The target is a TlpA family protein disulfide reductase from Hymenobacteraceae.

Target sequence: MKKRILLLSLLGILIMAYSAQAQQVPVIKYDGLQKLRNQPHDTLYVVNFWATWCRPCVKELPYFEAASQRYKNQPVKVLLVSMDAVEDLDTRVKPFIKKRNMQATVLLLDEVDGNSWIDKIEPKWSGAIPATMVFNNKRGVYEFREAEMTEQELTSLIEKYK

Starting binder sequence: EKNFERLFWFLQGFAREHGFKVMEVLEIKEDSEFNPEEIFEKFMKYAEKNGLKDELLKEFKEFAKEYGYEFLLKNR

Structure prediction before any mutation:
């Protein structure tokens, strides 16, 4: 009885630990990004394009995480769109999020070739990351920043349009 | 002027289509420096070893014309 209870207890602990490490990172295609871009809500969407291997992206992520927390009760939605390969979701993206205790919404954009959609989002985009797109279609707001931002620059951008 | 990212997106797409991971070929780490010529050469060596050189060059020529990366095709 003690050995069976111990085995079931260890299995239960392992299952709970594994489940606690699993994070939801919805995987989307370009169509999902296009649906997001066309959202009609009176909400300022702050969409950041990043990857785990992008040093300047990683440097600015804390500012987007802080903004997500600061504005969580306002009509501001921070979305972190990873351009990592879907094959690296479990080995790079999810561990990265967990290690940094990130609470902002993270999406993984799974397209075969990023070059196939980048110009459709912003024709002047060189394809470089980090890049940040803010929009509110109800109010006709749109701005695209192909640059690493300081916390002050990000805050000013959000306050300007929120 | 010719950034790393457009080349990387192309290589990532090619790797996926042929069943391998770009990150295992390129061994990119958090502090890696991105030199397009070095990255492309590394990828070409892998493609050649795996019988994918002709396919890679065929697809890359279209990409290179569209995005201005023909300089990587020198002597190829």
């Amino acid at each position: 009885m003690k050995k069976r209870i111990l085995l079931l207890s260890l299995l239960g602990i392992l299952i709970m630990a594994y489940s606690a490490q699993a994070q939801q990172v919805p995987v989307i295609k370009y169509d999902g990004l296009q649906k997001l871009r066309n959202q009609p809500h009176d909400t300022l969407y702050v969409v950041n394009f990043w990857a785990t291997w992008c040093r300047p992206c990683v440097k600015e992520l804390p500012y987007f995480e802080a903004a997500s927390q600061r504005y969580k009760n306002q009509p501001v939605k921070v979305l972190l769109v990873s351009m990592d390969a879907v094959e690296d979701l479990d080995t790079r993206v999810k561990p990265f999020i967990k290690k940094r205790n990130m609470q902002a919404t993270v999406l993984l954009l799974d397209e075969v070739d990023g070059n196939s959609w980048i110009d459709k989002i912003e024709p002047k985009w060189s394809g470089a990351i980090p890049a940040t797109m803010v929009f509110n279609n109800k109010r006709g707001v749109y701005e695209f920043r192909e640059a690493e931002m300081t916390e002050q620059e990000l805050t000013s951008l959000i306050e300007k349009y929120k | 002027e010719k950034n790393f990212e457009r080349l990387f997106w192309f290589l990532q797409g090619f790797a996926r289509e042929h069943g391998f991971k770009v990150m295992e070929v390129l061994e990119i780490k958090e502090d890696s420096e991105f030199n397009p010529e070095e990255i492309f050469e590394k990828f070409m060596k892998y493609a050649e070893k795996n019988g994918l050189k002709d396919e890679l060059l065929k697809e890359f020529k279209e990409f290179a014309k569209e995005y201005g990366y023909e300089f990587l095709l020198k002597n190829r």

All structures and effects described here are predictions from a model, and none has been checked by experiment.

The first variant of the binder is F10Y+F63L. Binder F10, in helix 1, only grazes target D113 and N115, and binder F63, in helix 4, grazes N115. The pair is predicted to bind much more weakly, so the starting design remains the baseline, the best design so far. The model finds no reliable placement on the target. Such faint contacts hardly explain this; the phenylalanines may instead support the binder's own fold.

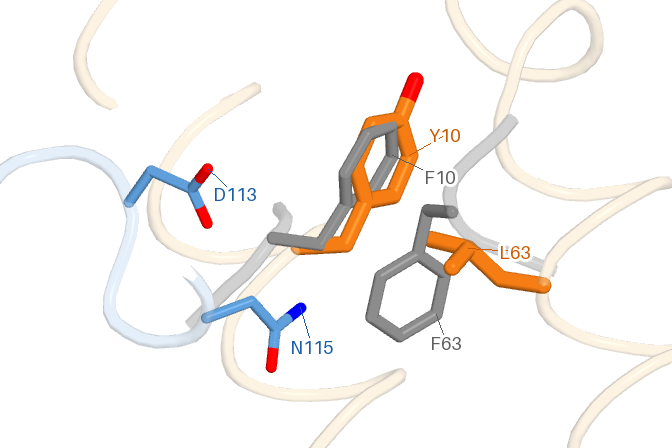
F10Y+F63L near target D113 and N115, with old side chains gray, new ones orange and target residues blue. Only one of the repeated predictions is pictured each time, with dashes for its possible hydrogen bonds; some don't hold up in repeat predictions, and the text doesn't count them.

E5V+F8I changes two positions in helix 1, where E5 rests on target A128 and F8 on target W53. Predicted binding is much weaker. V5 reaches target G127, A128 and I129, and I8 still meets W53, but binder W9 loses W53 and binder R6 loses its backbone hydrogen bond to target W125. Valine and isoleucine branch close to the backbone and suit helices only modestly, which may disturb their neighbors.

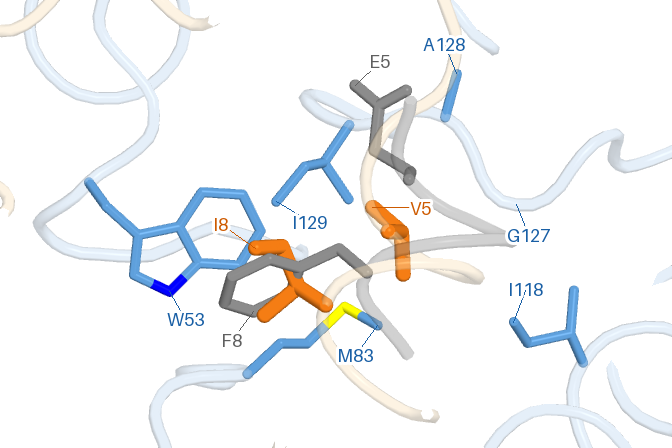
E5V+F8I with target W53, G127, A128 and I129.

E5F+W9M again replaces the glutamate on target A128, along with a tryptophan that lies against target W53, M83, G114, N115, I118 and I129 and hydrogen-bonds to the G127 backbone. This variant is predicted to bind more weakly. F5 takes over much of that surface, while M9 touches only G114. Methionine has neither a broad ring nor an NH donor, and the new phenylalanine apparently cannot compensate.

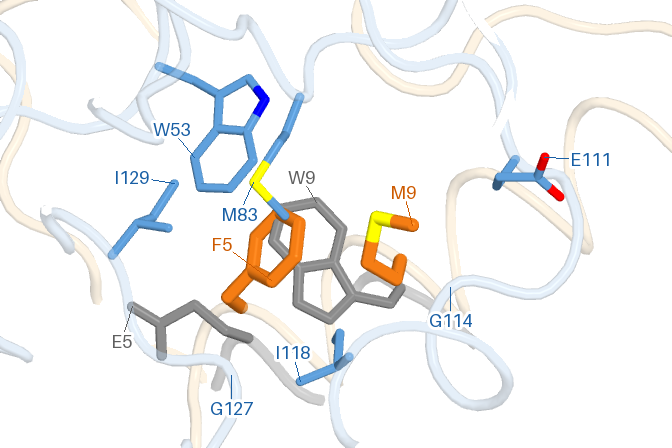
E5F+W9M with target W53, M83, G114, I118 and I129.

In E5L+K21R, the residue on target A128 becomes leucine, and a loop lysine lying against target E87 becomes arginine. The model predicts much weaker binding. L5 contacts target W53, M83, G127 and I129, and R21 stays on E87. However, binder N3 and R6 lose hydrogen bonds to target S126 and W125, respectively. Added hydrophobic contact may be coming at the expense of polar pairing.

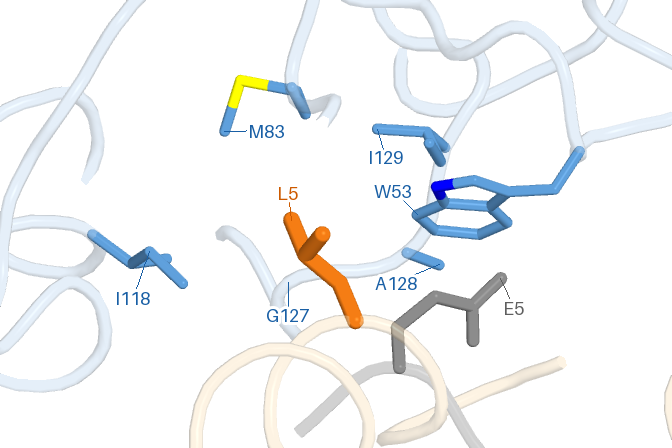
E5L with target W53, M83, G127 and I129.

F4W+W9M enlarges the ring resting on target W53 and removes the tryptophan between target W53, M83 and I118. Binding is expected to be weaker. W4 simply keeps the W53 contact. M9 reaches M83, G114 and I118 but misses target I129 and the hydrogen bond to G127. Both W9M variants fall behind, suggesting that this site prefers tryptophan, although neither tests the mutation alone.

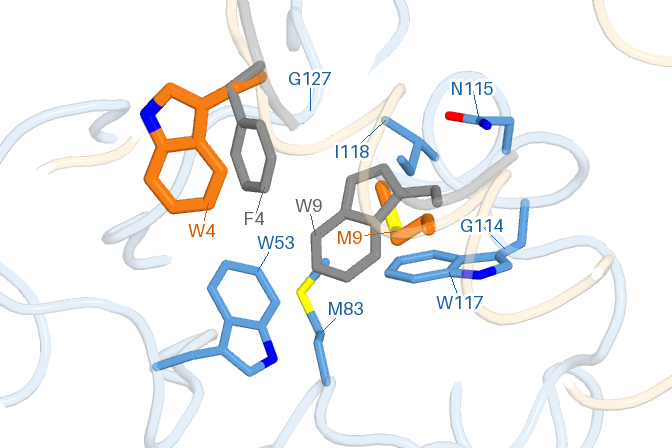
F4W+W9M with target W53, M83, G114 and I118.

E5Y+V22T pairs another replacement of the glutamate on target A128 with a change in helix 2, where V22 has no lasting target contact. The variant is predicted to bind more tightly and becomes the baseline, carrying both mutations forward. Y5 lies against target W53, G127, A128 and I129 and hydrogen-bonds to the I129 backbone. Binder Q12 also gains a hydrogen bond to the backbone of target M83. An aromatic ring plausibly suits this largely nonpolar patch better than a carboxylate does. T22 stays off the target, though an indirect contribution remains possible.

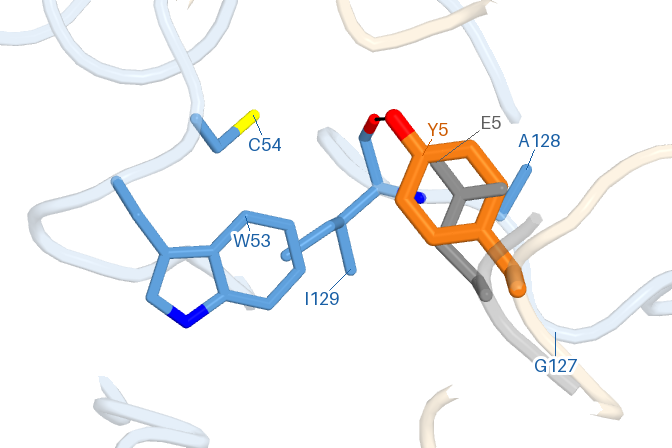
E5Y with target W53, G127, A128 and I129.

Y5R+E30Q replaces that tyrosine on target W53 and I129, plus a loop glutamate that just brushes target W53 and R55. Much weaker binding is predicted, and no dependable pose emerges. A flexible, charged arginine is probably a poor substitute for a ring on this patch, but E30Q may share the cost.

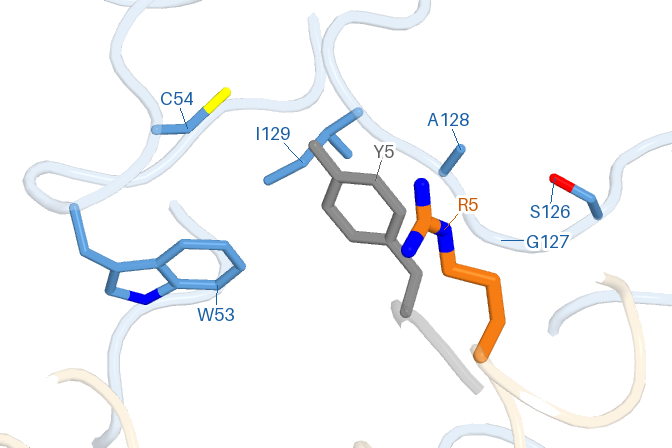
Y5R with target W53, G127, A128 and I129.

R6Q+W9Y alters two well-connected residues of helix 1. R6 forms a salt bridge with target D119 and hydrogen bonds to N115 and the backbones of W125 and S126; W9 sits among target W53, M83, I118 and I129. This pair is predicted to bind far more weakly, with no convincing placement. Glutamine lacks arginine's charge and reach, and tyrosine cannot reproduce tryptophan's shape, so either change could be responsible.

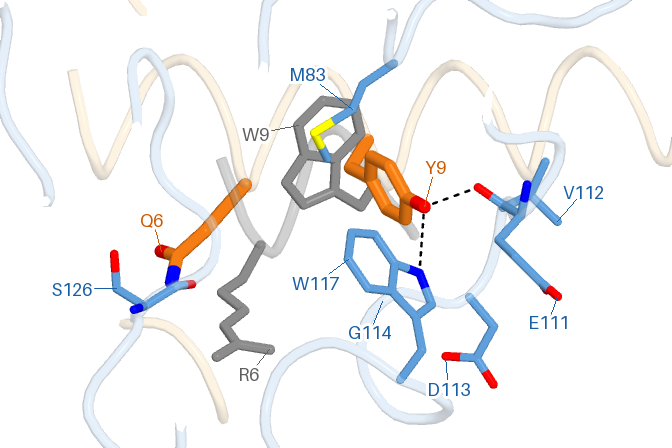
R6Q+W9Y with target M83, G114, W117 and S126.

W9N+R16F changes the same tryptophan and an arginine farther along helix 1, which forms salt bridges with target E87 and D110 and a hydrogen bond to the E111 backbone. Predicted affinity drops sharply, and the model cannot settle on a complex. The likely trouble is a mismatch at both sites: a small polar residue faces a hydrophobic surface, and a nonpolar ring faces acidic side chains.

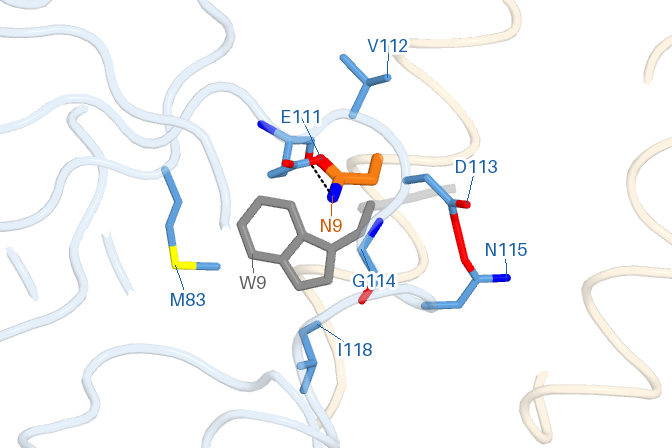
W9N with target M83, G114, N115 and I118.

In Q12W+E30D, the outgoing glutamine touches target A85 and hydrogen-bonds to the M83 backbone, while the glutamate only skims target W53 and R55. The variant is predicted to bind more weakly. W12 rests on W53 and A85 without that hydrogen bond, and D30 makes no lasting contact. Binder Y5 loses target W53 and I129, so the bulky indole may be competing with it for space around W53.

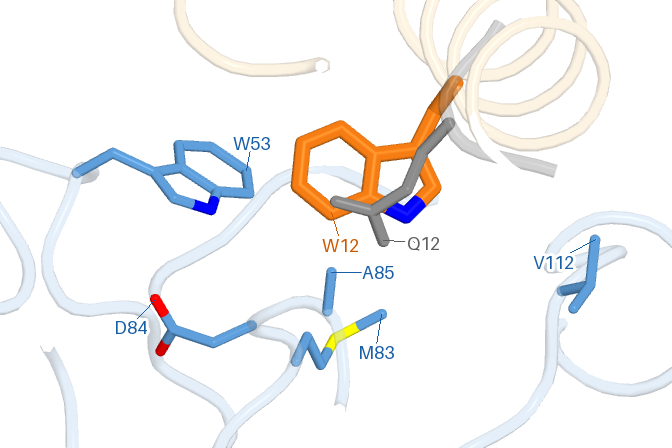
Q12W+E30D is represented here by Q12W, with target W53, M83 and A85.

N3R+Y5R puts arginines in place of a loop asparagine hydrogen-bonded to target S126 and the tyrosine on target W53 and I129. The prediction is much weaker binding, without a trustworthy pose. Y5R has now given this result with different partners, strengthening the inference that position 5 is a poor place for arginine.

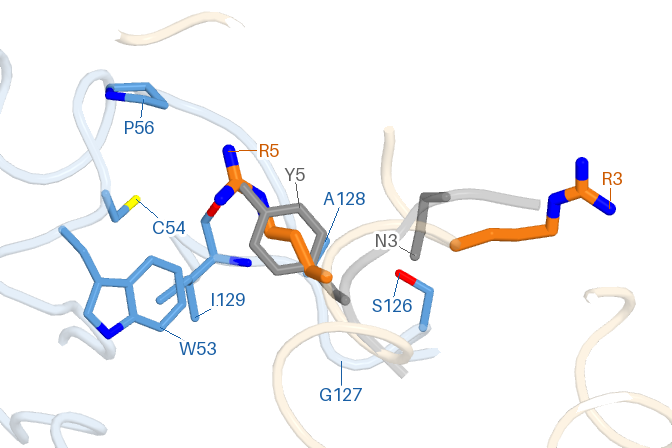
N3R+Y5R with target W53, S126, A128 and I129.

R16T+F63Y removes the arginine paired with target E87 and D110 and adds a hydroxyl to the ring grazing target N115. This variant, too, is predicted to bind much more weakly. T16 hydrogen-bonds to E87 and still touches target V112, and Y63 settles against N115, but the salt bridges are gone. A short neutral side chain probably cannot serve this acidic patch, although the change at 63 could also matter.

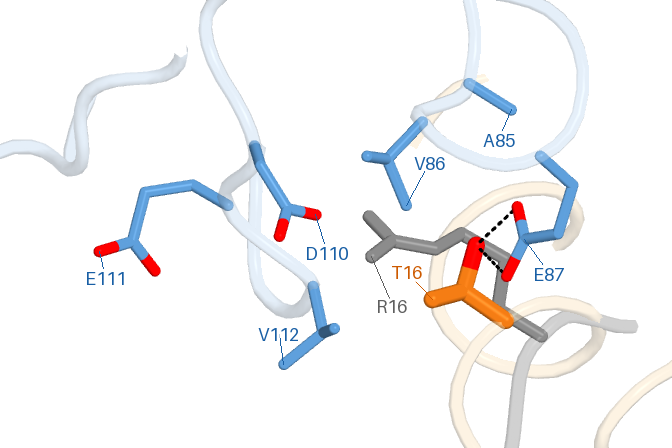
R16T with target E87, D110, E111 and V112.

N3H+Y5F replaces the asparagine bonded to target S126 and strips the hydroxyl from the tyrosine on target W53 and I129. Predicted binding is essentially unchanged, and the baseline stays. H3 has no stable contact. F5 covers the same target residues as tyrosine but lacks the hydrogen bond to I129. The ring therefore seems to matter more than that bond or the one made by N3.

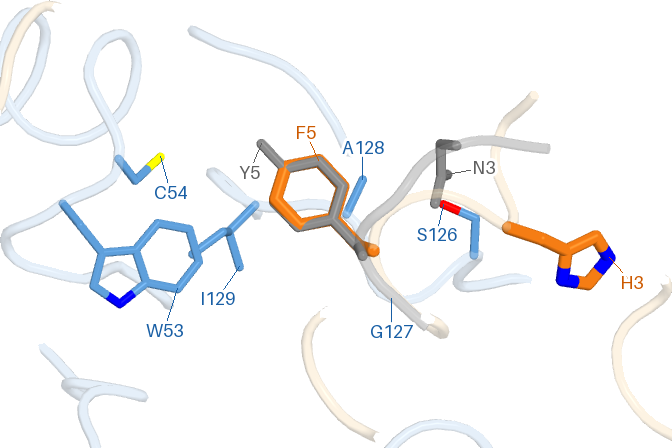
N3H+Y5F with target W53, S126, A128 and I129.

M23A+K74E shortens a helix 2 methionine lying against target W53 and R92, and reverses a charge in helix 5 that has no lasting target contact. The pair is predicted to bind more tightly, and both mutations join the baseline. A23 only grazes target D88 and R92, and E74 stays off the target, so their contacts do not explain the gain. Alanine may favor the helix or leave room for the following loop. In this baseline, binder I28 hydrogen-bonds through its backbone to R92, and binder E30 pairs with target R100.

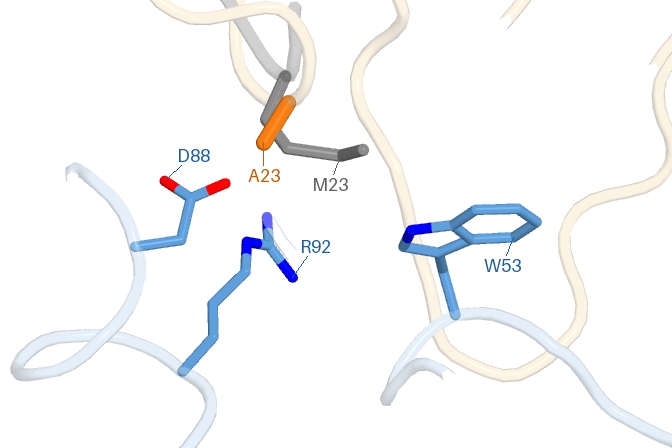
M23A with target W53, D88 and R92.

Q12F+I28F introduces rings in place of the glutamine on target M83 and A85 and the loop isoleucine on target W53 and R92. The model predicts about the same affinity, and neither mutation is kept. F12 retains A85, F28 leaves the target, and binder F4 and Y5 lose W53. New contacts, including binder W9 on target G127 and binder R16 on A85, may offset these losses. The hydrogen bond from Q12 appears dispensable in this combination.

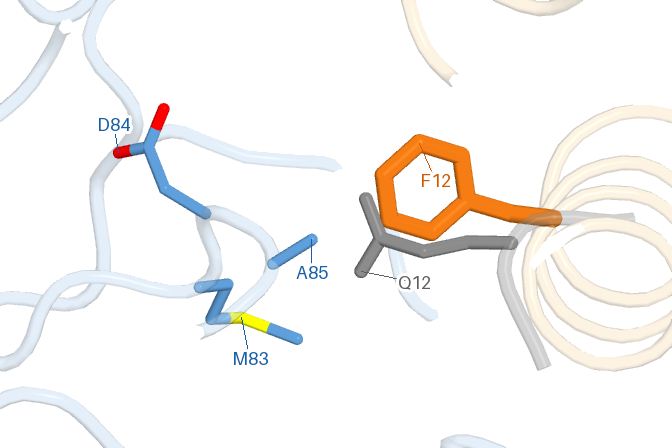
Q12F with target M83, D84 and A85.

E30Q+D31W changes neighboring loop acids: E30 forms the salt bridge with target R100, and D31 lightly touches target R55. Binding is predicted to be far weaker. Neither new residue holds a target contact, and farther away binder F4 loses target W53 while binder Q12 loses M83 and A85. Removing negative charge near target arginines may loosen the loop and shift the binder.

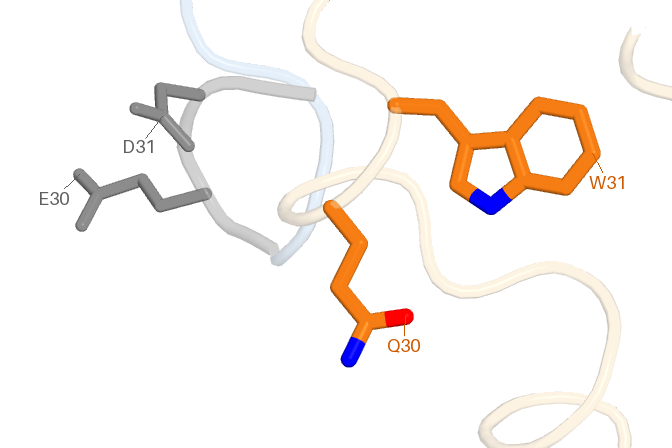
E30Q+D31W, with the old binder laid onto the new pose and no target residue close enough to draw.

Q12N+E30Q shortens the glutamine that reaches target M83 and A85 and again neutralizes the partner of target R100. The result is much weaker predicted binding. N12 merely brushes target V112, and the R100 salt bridge disappears. Binder I28 also loses its bond to target R92, and binder F34 comes off target W53. Since Q12F was tolerated without the M83 bond, suspicion falls on E30Q, though asparagine may also be too short to cover A85.

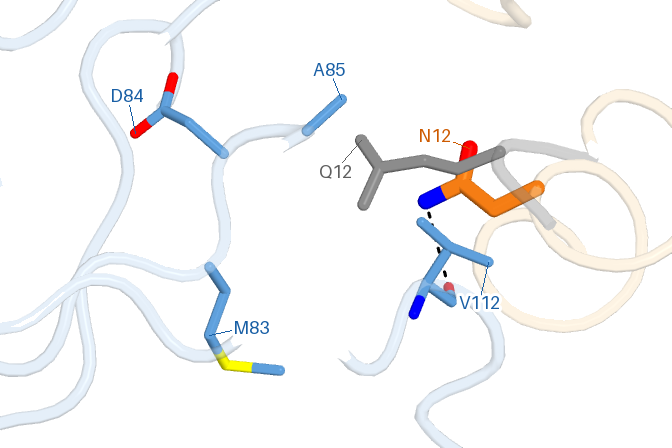
Q12N with target M83, A85 and V112.

F4H+F8W changes two helix 1 phenylalanines that both rest on target W53. The variant is predicted to bind more weakly. W8 keeps that contact, but the more polar H4 does not. The binder's loop also loses its links from I28 to target R92, E30 to R100 and F34 to W53. The rings around W53 may need to fit closely together, so that changing their size or polarity displaces the loop.

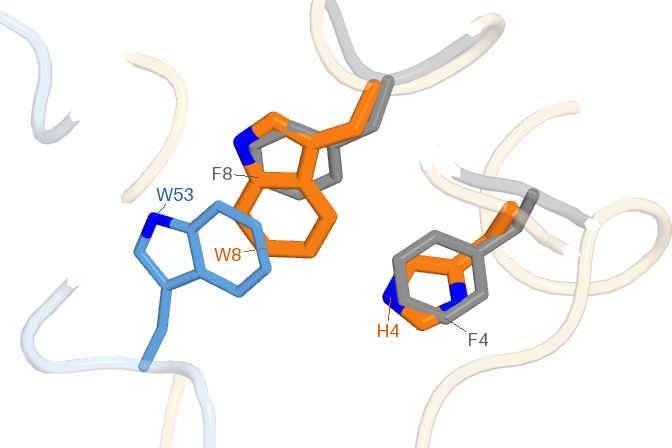
F4H+F8W with target W53.

The best design overall is the baseline carrying E5Y+V22T+M23A+K74E, which is predicted to bind much more tightly than the start, with a confidently modelled interface.

Final binder sequence: EKNFYRLFWFLQGFAREHGFKTAEVLEIKEDSEFNPEEIFEKFMKYAEKNGLKDELLKEFKEFAKEYGYEFLLENR

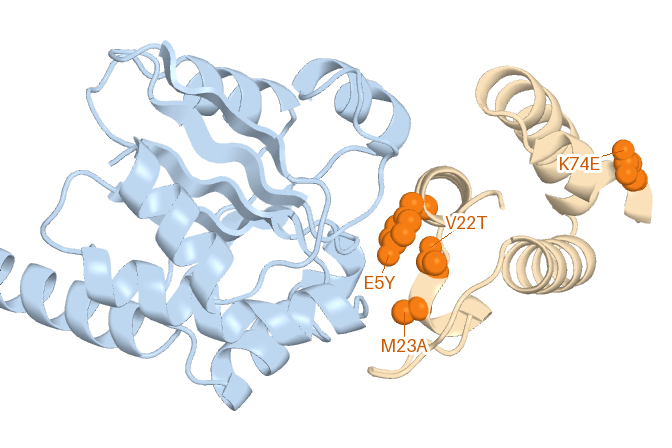
The whole final complex, with the target pale blue, the binder pale orange and side chains that differ from the start as orange spheres.

Because mutations came in pairs, preferences at single positions remain inferences. The predictions favor a binder that surrounds target W53 with hydrophobic side chains, here F4, Y5, F8, W9, I28 and F34. Position 5 does best with tyrosine or phenylalanine against target G127 through I129. Position 9 favors tryptophan, which spans target M83, I118 and I129 while hydrogen-bonding to the G127 backbone.

Around this core, the predictions favor complementary charges: binder R6 for target D119, binder R16 for target E87 and D110, and binder E30 for target R100. Position 12 accepts glutamine or phenylalanine against target A85, and alanine suffices at 23. They argue against arginine or aliphatic residues at 5, smaller side chains at 9, tryptophan or asparagine at 12, and neutralizing 6, 16 or 30. They also advise caution with binder F10 and F63, since variants that replace them are predicted to bind much more weakly even though these residues hardly meet the target.